# Editing a nanobody against a nucleotidyl transferase domain protein

The target is a polymerase nucleotidyl transferase domain-containing protein from the Terrabacteria group.

Target sequence: MIKGITDKEYKIIKDILKNYDAKFFAYGSRVKGDFSELSDLDILVKSEKNIIPELKILFDTSYLPYVVNFTNYNSIDKNFYNLIKNDLIEI

Starting nanobody, numbered sequentially along the chain: QVQLQESGGGLVQAGGSLRLSCVASGRTLSGMTNVWFRQAPGKERKFVAAIRDDLIVYAESVKGRFTISRDNAKNTVHLQMNSLKPEDTAVYYCHSKVKLEPEDYWGKGTQVTVSS

Folding the sequences together gives this model.
Amino acid sequence: MIKGITDKEYKIIKDILKNYDAKFFAYGSRVKGDFSELSDLDILVKSEKNIIPELKILFDTSYLPYVVNFTNYNSIDKNFYNLIKNDLIEI
Amino acid sequence: QVQLQESGGGLVQAGGSLRLSCVASGRTLSGMTNVWFRQAPGKERKFVAAIRDDLIVYAESVKGRFTISRDNAKNTVHLQMNSLKPEDTAVYYCHSKVKLEPEDYWGKGTQVTVSS
Repeated sequence: MIKGITDKEYKIIKDILKNYDAKFFAYGSRVKGDFSELSDLDILVKSEKNIIPELKILFDTSYLPYVVNFTNYNSIDKNFYNLIKNDLIEI
Repeated sequence: QVQLQESGGGLVQAGGSLRLSCVASGRTLSGMTNVWFRQAPGKERKFVAAIRDDLIVYAESVKGRFTISRDNAKNTVHLQMNSLKPEDTAVYYCHSKVKLEPEDYWGKGTQVTVSS
């Protein structure tokens, strides 16, 4: 369960992500650990195309009240991935 | 209060070019994220291109054919569209926002129609 995401905010997130042939996973404080309402939302992106710059623009120009960060699965640090792999929540 | 007005749309044959402009009033576009979206009939609005300071991003479908730019002196964002294809036919919308600010701004759109 991704903490502190309203139904309206979740719809915004899904409406953006549905347009990409990719898989998306939440991690970080909203999944595991201490979160606040202003905590960033961390998203791991599994995609064959480099869609992160476009996603960052779309999320930064959305109505979401927090920063959304993206991590590319294809270039993620191996040690970092091992820390989060069992806590991922598919969006 | 920011107001955005698009212009430069029209009918063009495939392979042709159009230059869209989005003129802002009420606030400078510098420091904002300025985005072009497009919406074909019966489809959802899609990202085309964005500019924020030094950052420029294009949708894959327009990369190499479209160029976004901003003229700060005229408070205007442009979209140069070259090598136009029938699938580029849509209403093109200008959008401006500062991250985490509650307000965003939309133009009313300009129609681009590309005939084969």

Every structure and binding outcome here is computed, and none has been measured.

## 1. V35K

Problem: The binder's V35, in CDR1, only grazes target I57 and T61. What does V35K do?

Solution: The variant scores below the parent and has no reliable predicted pose, so valine stays. A long, charged side chain probably fits poorly beside the target's nonpolar I57.

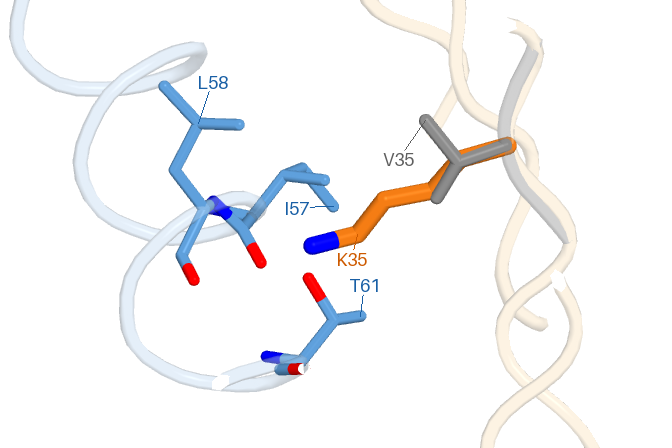
V35K overlaid on the parent's pose, with the old side chain gray, the new one orange and target I57, L58 and T61 blue. Only one of the repeated predictions is pictured each time, with dashes for its possible hydrogen bonds; the text follows the consensus of the predictions, so the two can differ.

## 2. V57Y

Problem: In CDR2, V57 rests against target P53, E54 and I57. How does V57Y fare?

Solution: Computed binding goes down, and the edit is dropped. No convincing complex emerges, perhaps because the ring needs more room than this stretch of helix allows.

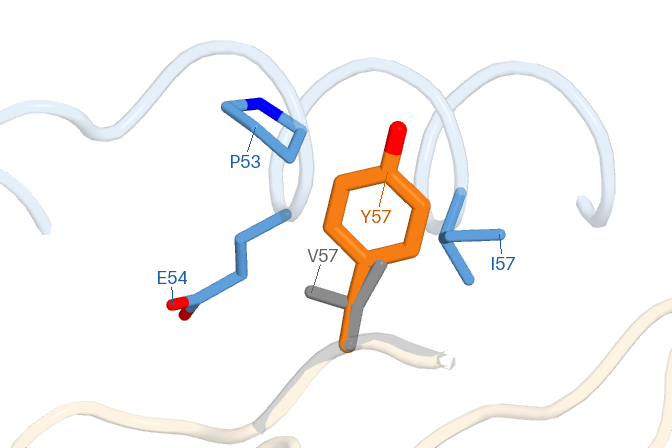
V57Y laid onto the parent's pose beside target P53, E54 and I57.

## 3. H95A

Problem: H95, in CDR3, leans on target T61. What follows from H95A?

Solution: It comes out behind in the prediction, so histidine stays. The pose becomes uncertain. Alanine may leave a gap at the interface or under the loop.

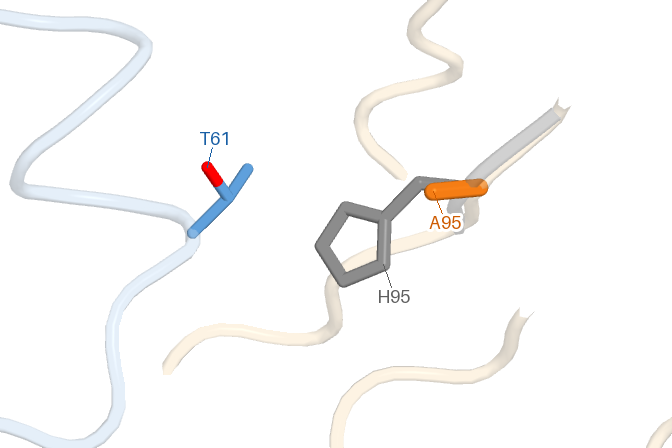
H95A on the parent's pose, next to target T61.

## 4. T33P and D104G

Problem: CDR1's T33 touches target I57 and T61, while CDR3's D104 lies against target Y63 and hydrogen-bonds to it. What do T33P and D104G do together?

Solution: The pair scores below the parent and is discarded. No dependable pose remains. Proline restricts a backbone and glycine loosens it, so either could disturb its loop, but their effects cannot be separated.

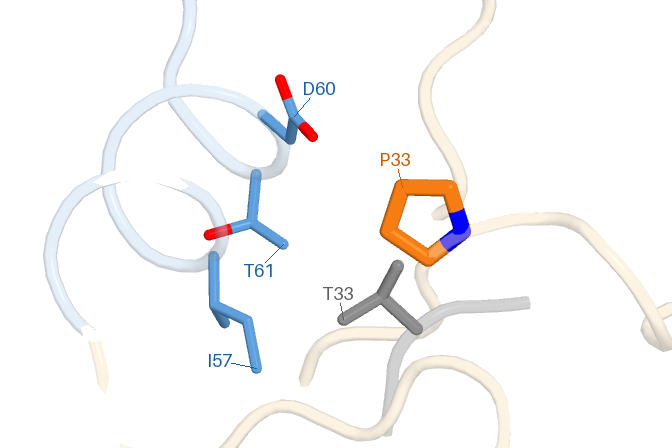
T33P with target I57, D60 and T61.

## 5. D104E

Problem: D104E keeps the charge of the binder residue that hydrogen-bonds to target Y63 and adds one carbon. Does length matter?

Solution: Computed binding falls, and aspartate stays. The binder is no longer placed with confidence, possibly because the longer side chain overshoots its partner.

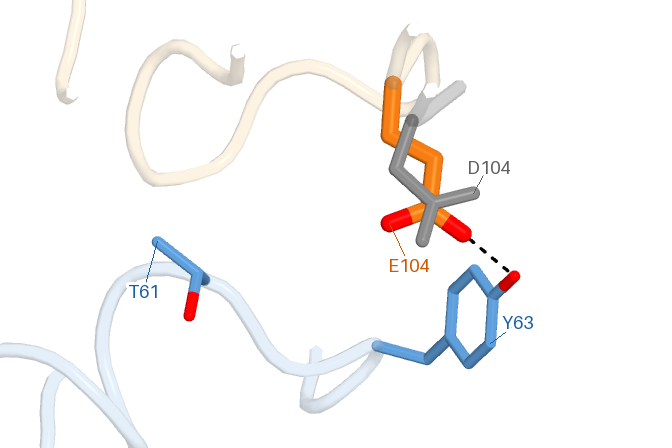
D104E near target T61 and Y63.

## 6. L100Y

Problem: L100, in CDR3, sits against target Y66. What is the effect of L100Y?

Solution: The prediction puts it behind the parent, which stands. With no trustworthy pose, the cause is unclear, though either the ring's bulk or its polar hydroxyl could contribute.

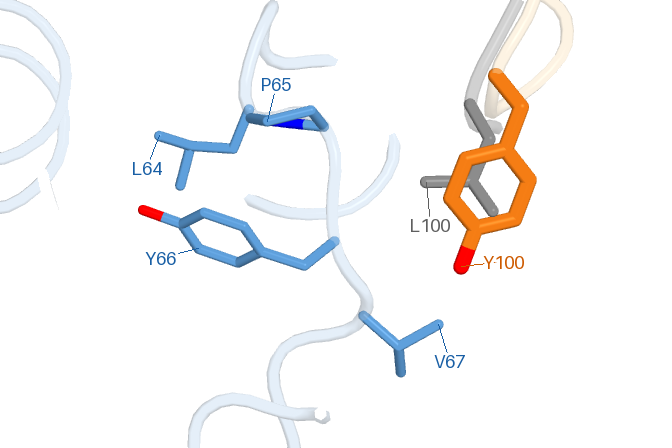
L100Y beside target L64, P65, Y66 and V67.

## 7. Y58H and L100F

Problem: CDR2's Y58 brushes target E54, and CDR3's L100 contacts target Y66. How do Y58H and L100F fare together?

Solution: The variant scores above the parent and replaces it. Binder H58 still only brushes E54, while F100 covers both target P65 and Y66. Binder K97 gains contact with target Y63, H95 loses target T61, and D104 keeps only its hydrogen bond to Y63.

A nonpolar ring plausibly suits this proline and tyrosine patch, which would point to the hydroxyl as L100Y's trouble. Still, neither edit can claim the gain alone.

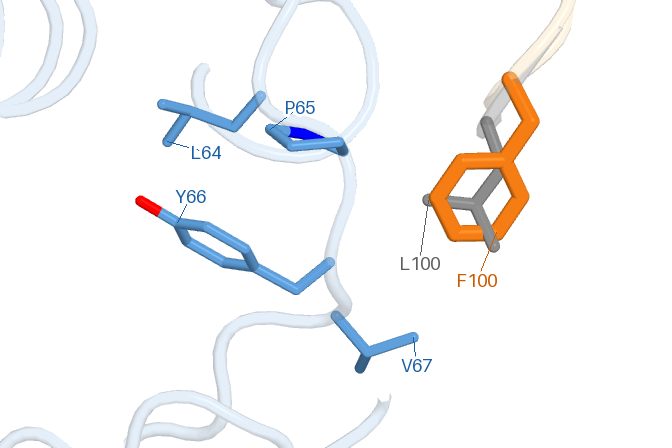
L100F beside target L64, P65, Y66 and V67.

## 8. F100I

Problem: Binder F100 lies on target P65 and Y66. What happens with F100I, which is also nonpolar?

Solution: Computed binding drops sharply, so phenylalanine stays. No clear pose is found, suggesting that a branched side chain cannot stand in for the flat ring.

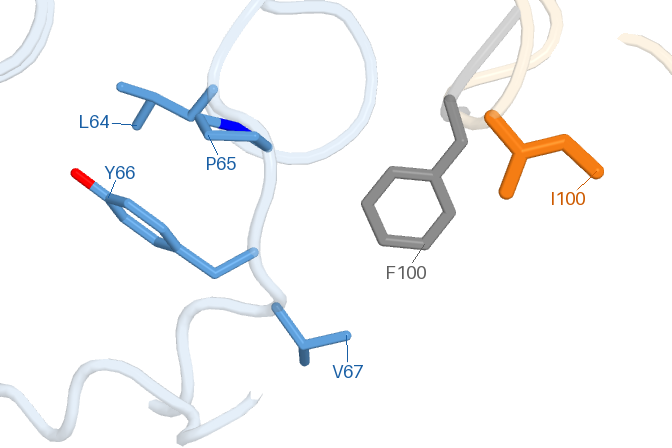
F100I overlaid on the parent's pose by target L64, P65, Y66 and V67.

## 9. F100R

Problem: Arginine can stack on aromatic rings. How does F100R do where the binder meets target P65 and Y66?

Solution: It scores far below the parent and is set aside. The complex is again uncertain, and this largely nonpolar patch probably offers little to offset burying a charge.

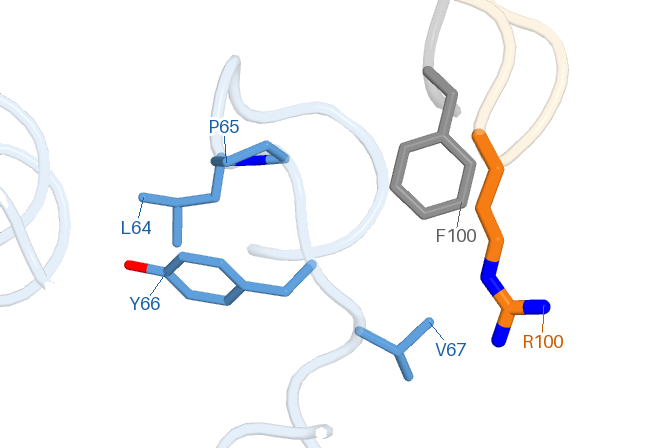
F100R with target L64, P65, Y66 and V67.

## 10. D104S

Problem: Binder D104 hydrogen-bonds to target Y63. What does the smaller, neutral side chain of D104S change?

Solution: The prediction is about level, and the parent keeps aspartate. Serine also hydrogen-bonds to Y63, so a short polar group seems to matter more than charge.

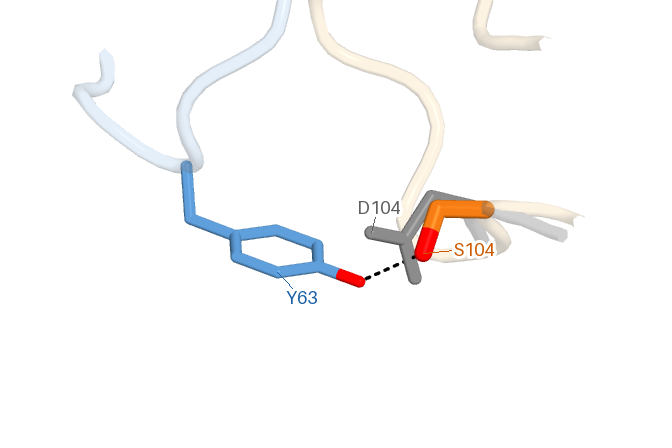
D104S next to target Y63.

## 11. A59Y

Problem: A59, in CDR2, just reaches target E54. What comes of A59Y?

Solution: The variant comes out far behind in the prediction and is dropped. It has no settled pose, perhaps because tyrosine is too large for this edge of the interface.

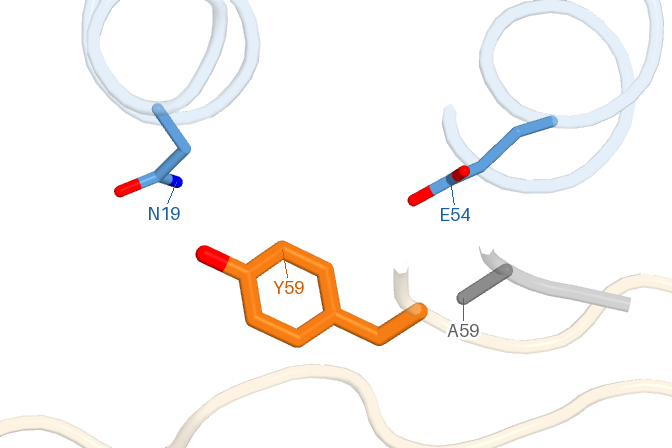
A59Y near target N19 and E54.

## 12. R52Q

Problem: CDR2's R52 forms a salt bridge with target D60. How does the neutral R52Q compare?

Solution: Computed binding goes up, making this the parent. Q52 hydrogen-bonds to target D60 and rests on target I57. Binder H95 regains target T61, while binder V57 loses I57. Glutamine may fit more snugly while still giving the aspartate a partner.

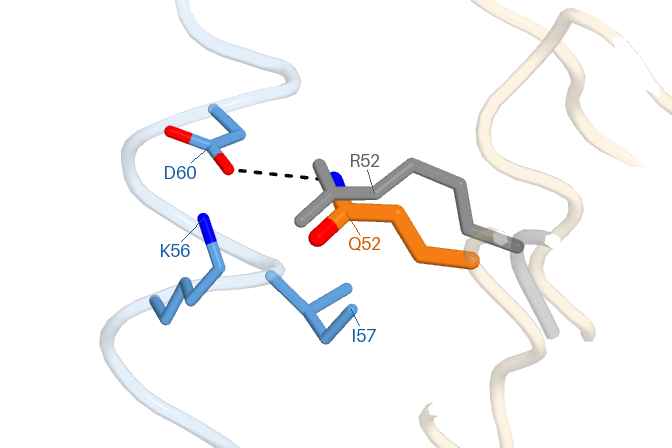
R52Q with target K56, I57 and D60.

## 13. L55E

Problem: L55, in CDR2, lies against target K56 and I57. What does L55E do?

Solution: It scores above the parent and is carried forward. E55 makes no lasting target contact, but binder F47 and V57 both pick up target I57, while F100 loses a contact with target V67. These shifts do not clearly explain the gain. Glutamate may favor solvent near the positive K56, letting its neighbors settle onto the helix.

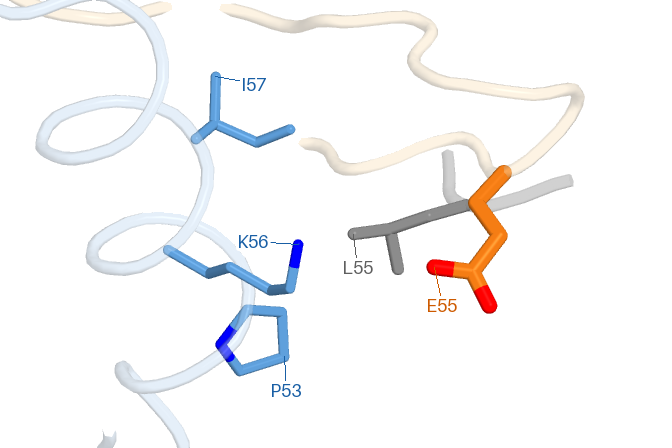
L55E near target P53, K56 and I57.

## 14. P102M

Problem: CDR3's P102 skims target Y63. Does P102M make a difference?

Solution: Computed binding hardly moves, and proline stays. Methionine makes the same marginal contact, so this position probably contributes little.

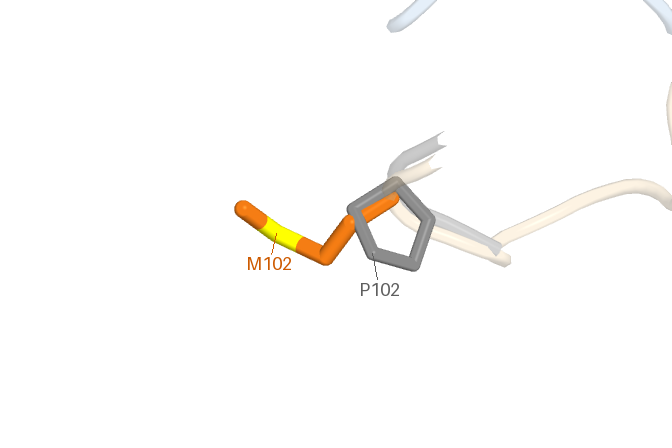
P102M, with no target residue close enough to draw.

## 15. H95E

Problem: Binder H95 touches target T61 in this parent. What is the result of H95E?

Solution: The variant scores far below the parent and is discarded. No reliable pose is predicted. Since alanine also loses here, histidine's shape may matter, and a partly buried charge could add a penalty.

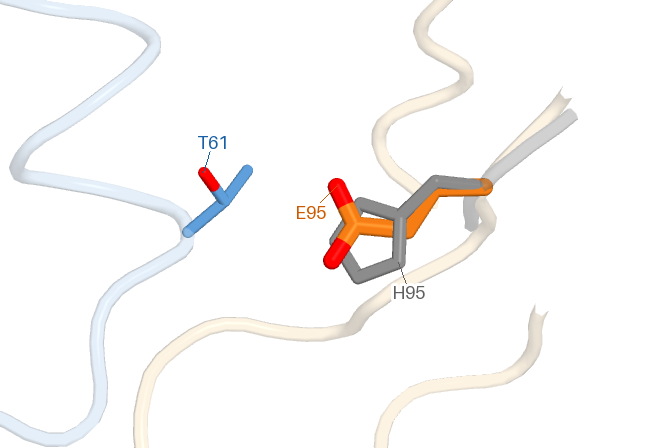
H95E beside target T61.

## 16. A59H

Problem: Binder A59 still makes only glancing contact with target E54. How does A59H fare?

Solution: It roughly ties with the parent, which keeps alanine. H59 scarcely reaches E54, and binder F100 regains target V67. Histidine's smaller ring may fit where tyrosine's does not, although the two variants have different parents.

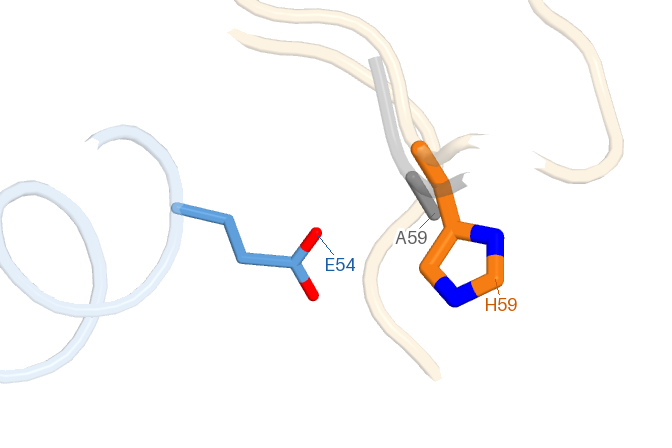
A59H next to target E54.

## 17. K99Q

Problem: CDR3's K99 contacts target D60 and V67, forming a salt bridge with D60. What follows from K99Q?

Solution: It comes out ahead in the prediction and becomes the parent. Q99 lies against D60 and hydrogen-bonds to it, and binder F100 gains target V67. Binder Q52 loses a hydrogen bond to target K56, and H95 loses target T61. In the starting design K99 sits near K56, so removing its charge may ease repulsion.

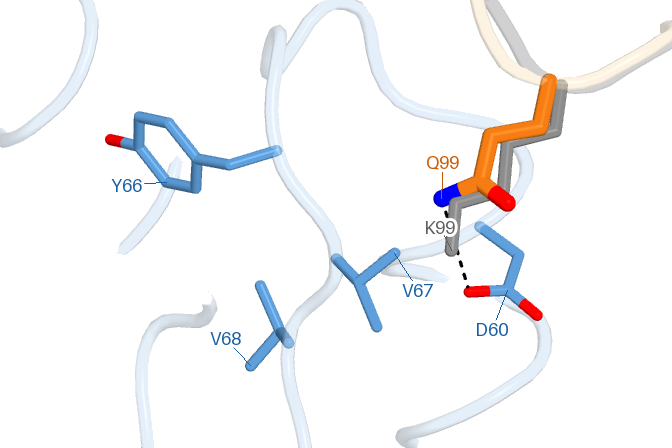
K99Q with target D60, Y66, V67 and V68.

## 18. V35T and P102K

Problem: Binder V35 grazes target I57 and T61, and binder P102 skims target Y63. What do V35T and P102K do together?

Solution: Computed binding is essentially unchanged, and neither edit is kept. T35 lightly touches I57 alone, and K102 remains at the fringe of Y63. Threonine's similarity in size to valine may make it tolerable, though the two edits could also offset each other.

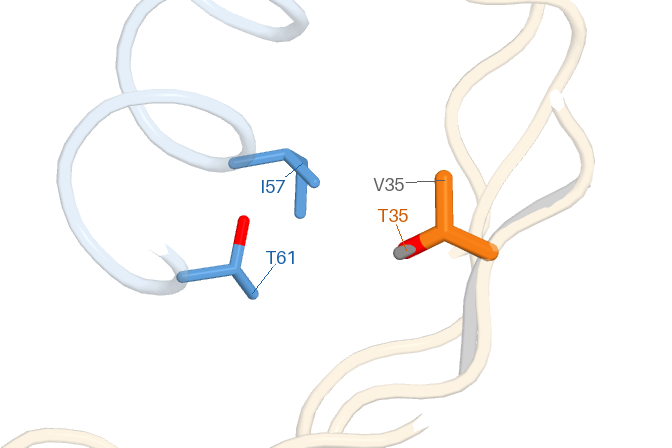
V35T near target I57 and T61.

## What this target wants

The best design carries R52Q, L55E, Y58H, K99Q and L100F. It scores far above the start, with a confidently predicted interface.

Final sequence: QVQLQESGGGLVQAGGSLRLSCVASGRTLSGMTNVWFRQAPGKERKFVAAIQDDEIVHAESVKGRFTISRDNAKNTVHLQMNSLKPEDTAVYYCHSKVQFEPEDYWGKGTQVTVSS

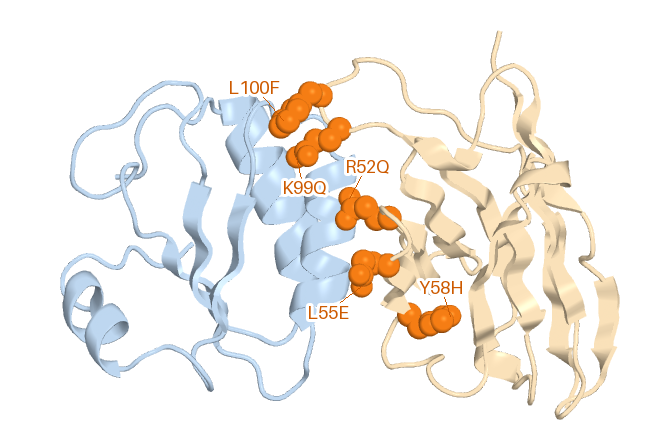
The final complex, with the target pale blue, the binder pale orange and side chains that differ from the start as orange spheres.

The predictions favor mostly nonpolar cover for the target helix from P53 to T61, supplied by binder T33, F37, F47, A50 and V57. Binder E44 adds a salt bridge to target K18. Of these positions, only 57 is edited alone, and there valine is preferred to tyrosine.

Around target K56 and D60, they favor neutral hydrogen-bonding glutamines at binder positions 52 and 99 over positive residues, even at the cost of salt bridges. Glutamate is preferred to leucine at binder position 55.

The target loop from P65 to V67 is best served by phenylalanine at binder position 100. Binder K97 spans target T61 and Y63, and a short hydrogen-bonding residue at 104, aspartate or serine, suits Y63. Binder H95 is worth keeping even though its target contact comes and goes.

On the binder, the predictions argue against lysine at 35, tyrosine at 57 or 59, alanine or glutamate at 95, glutamate at 104, and tyrosine, isoleucine or arginine at 100.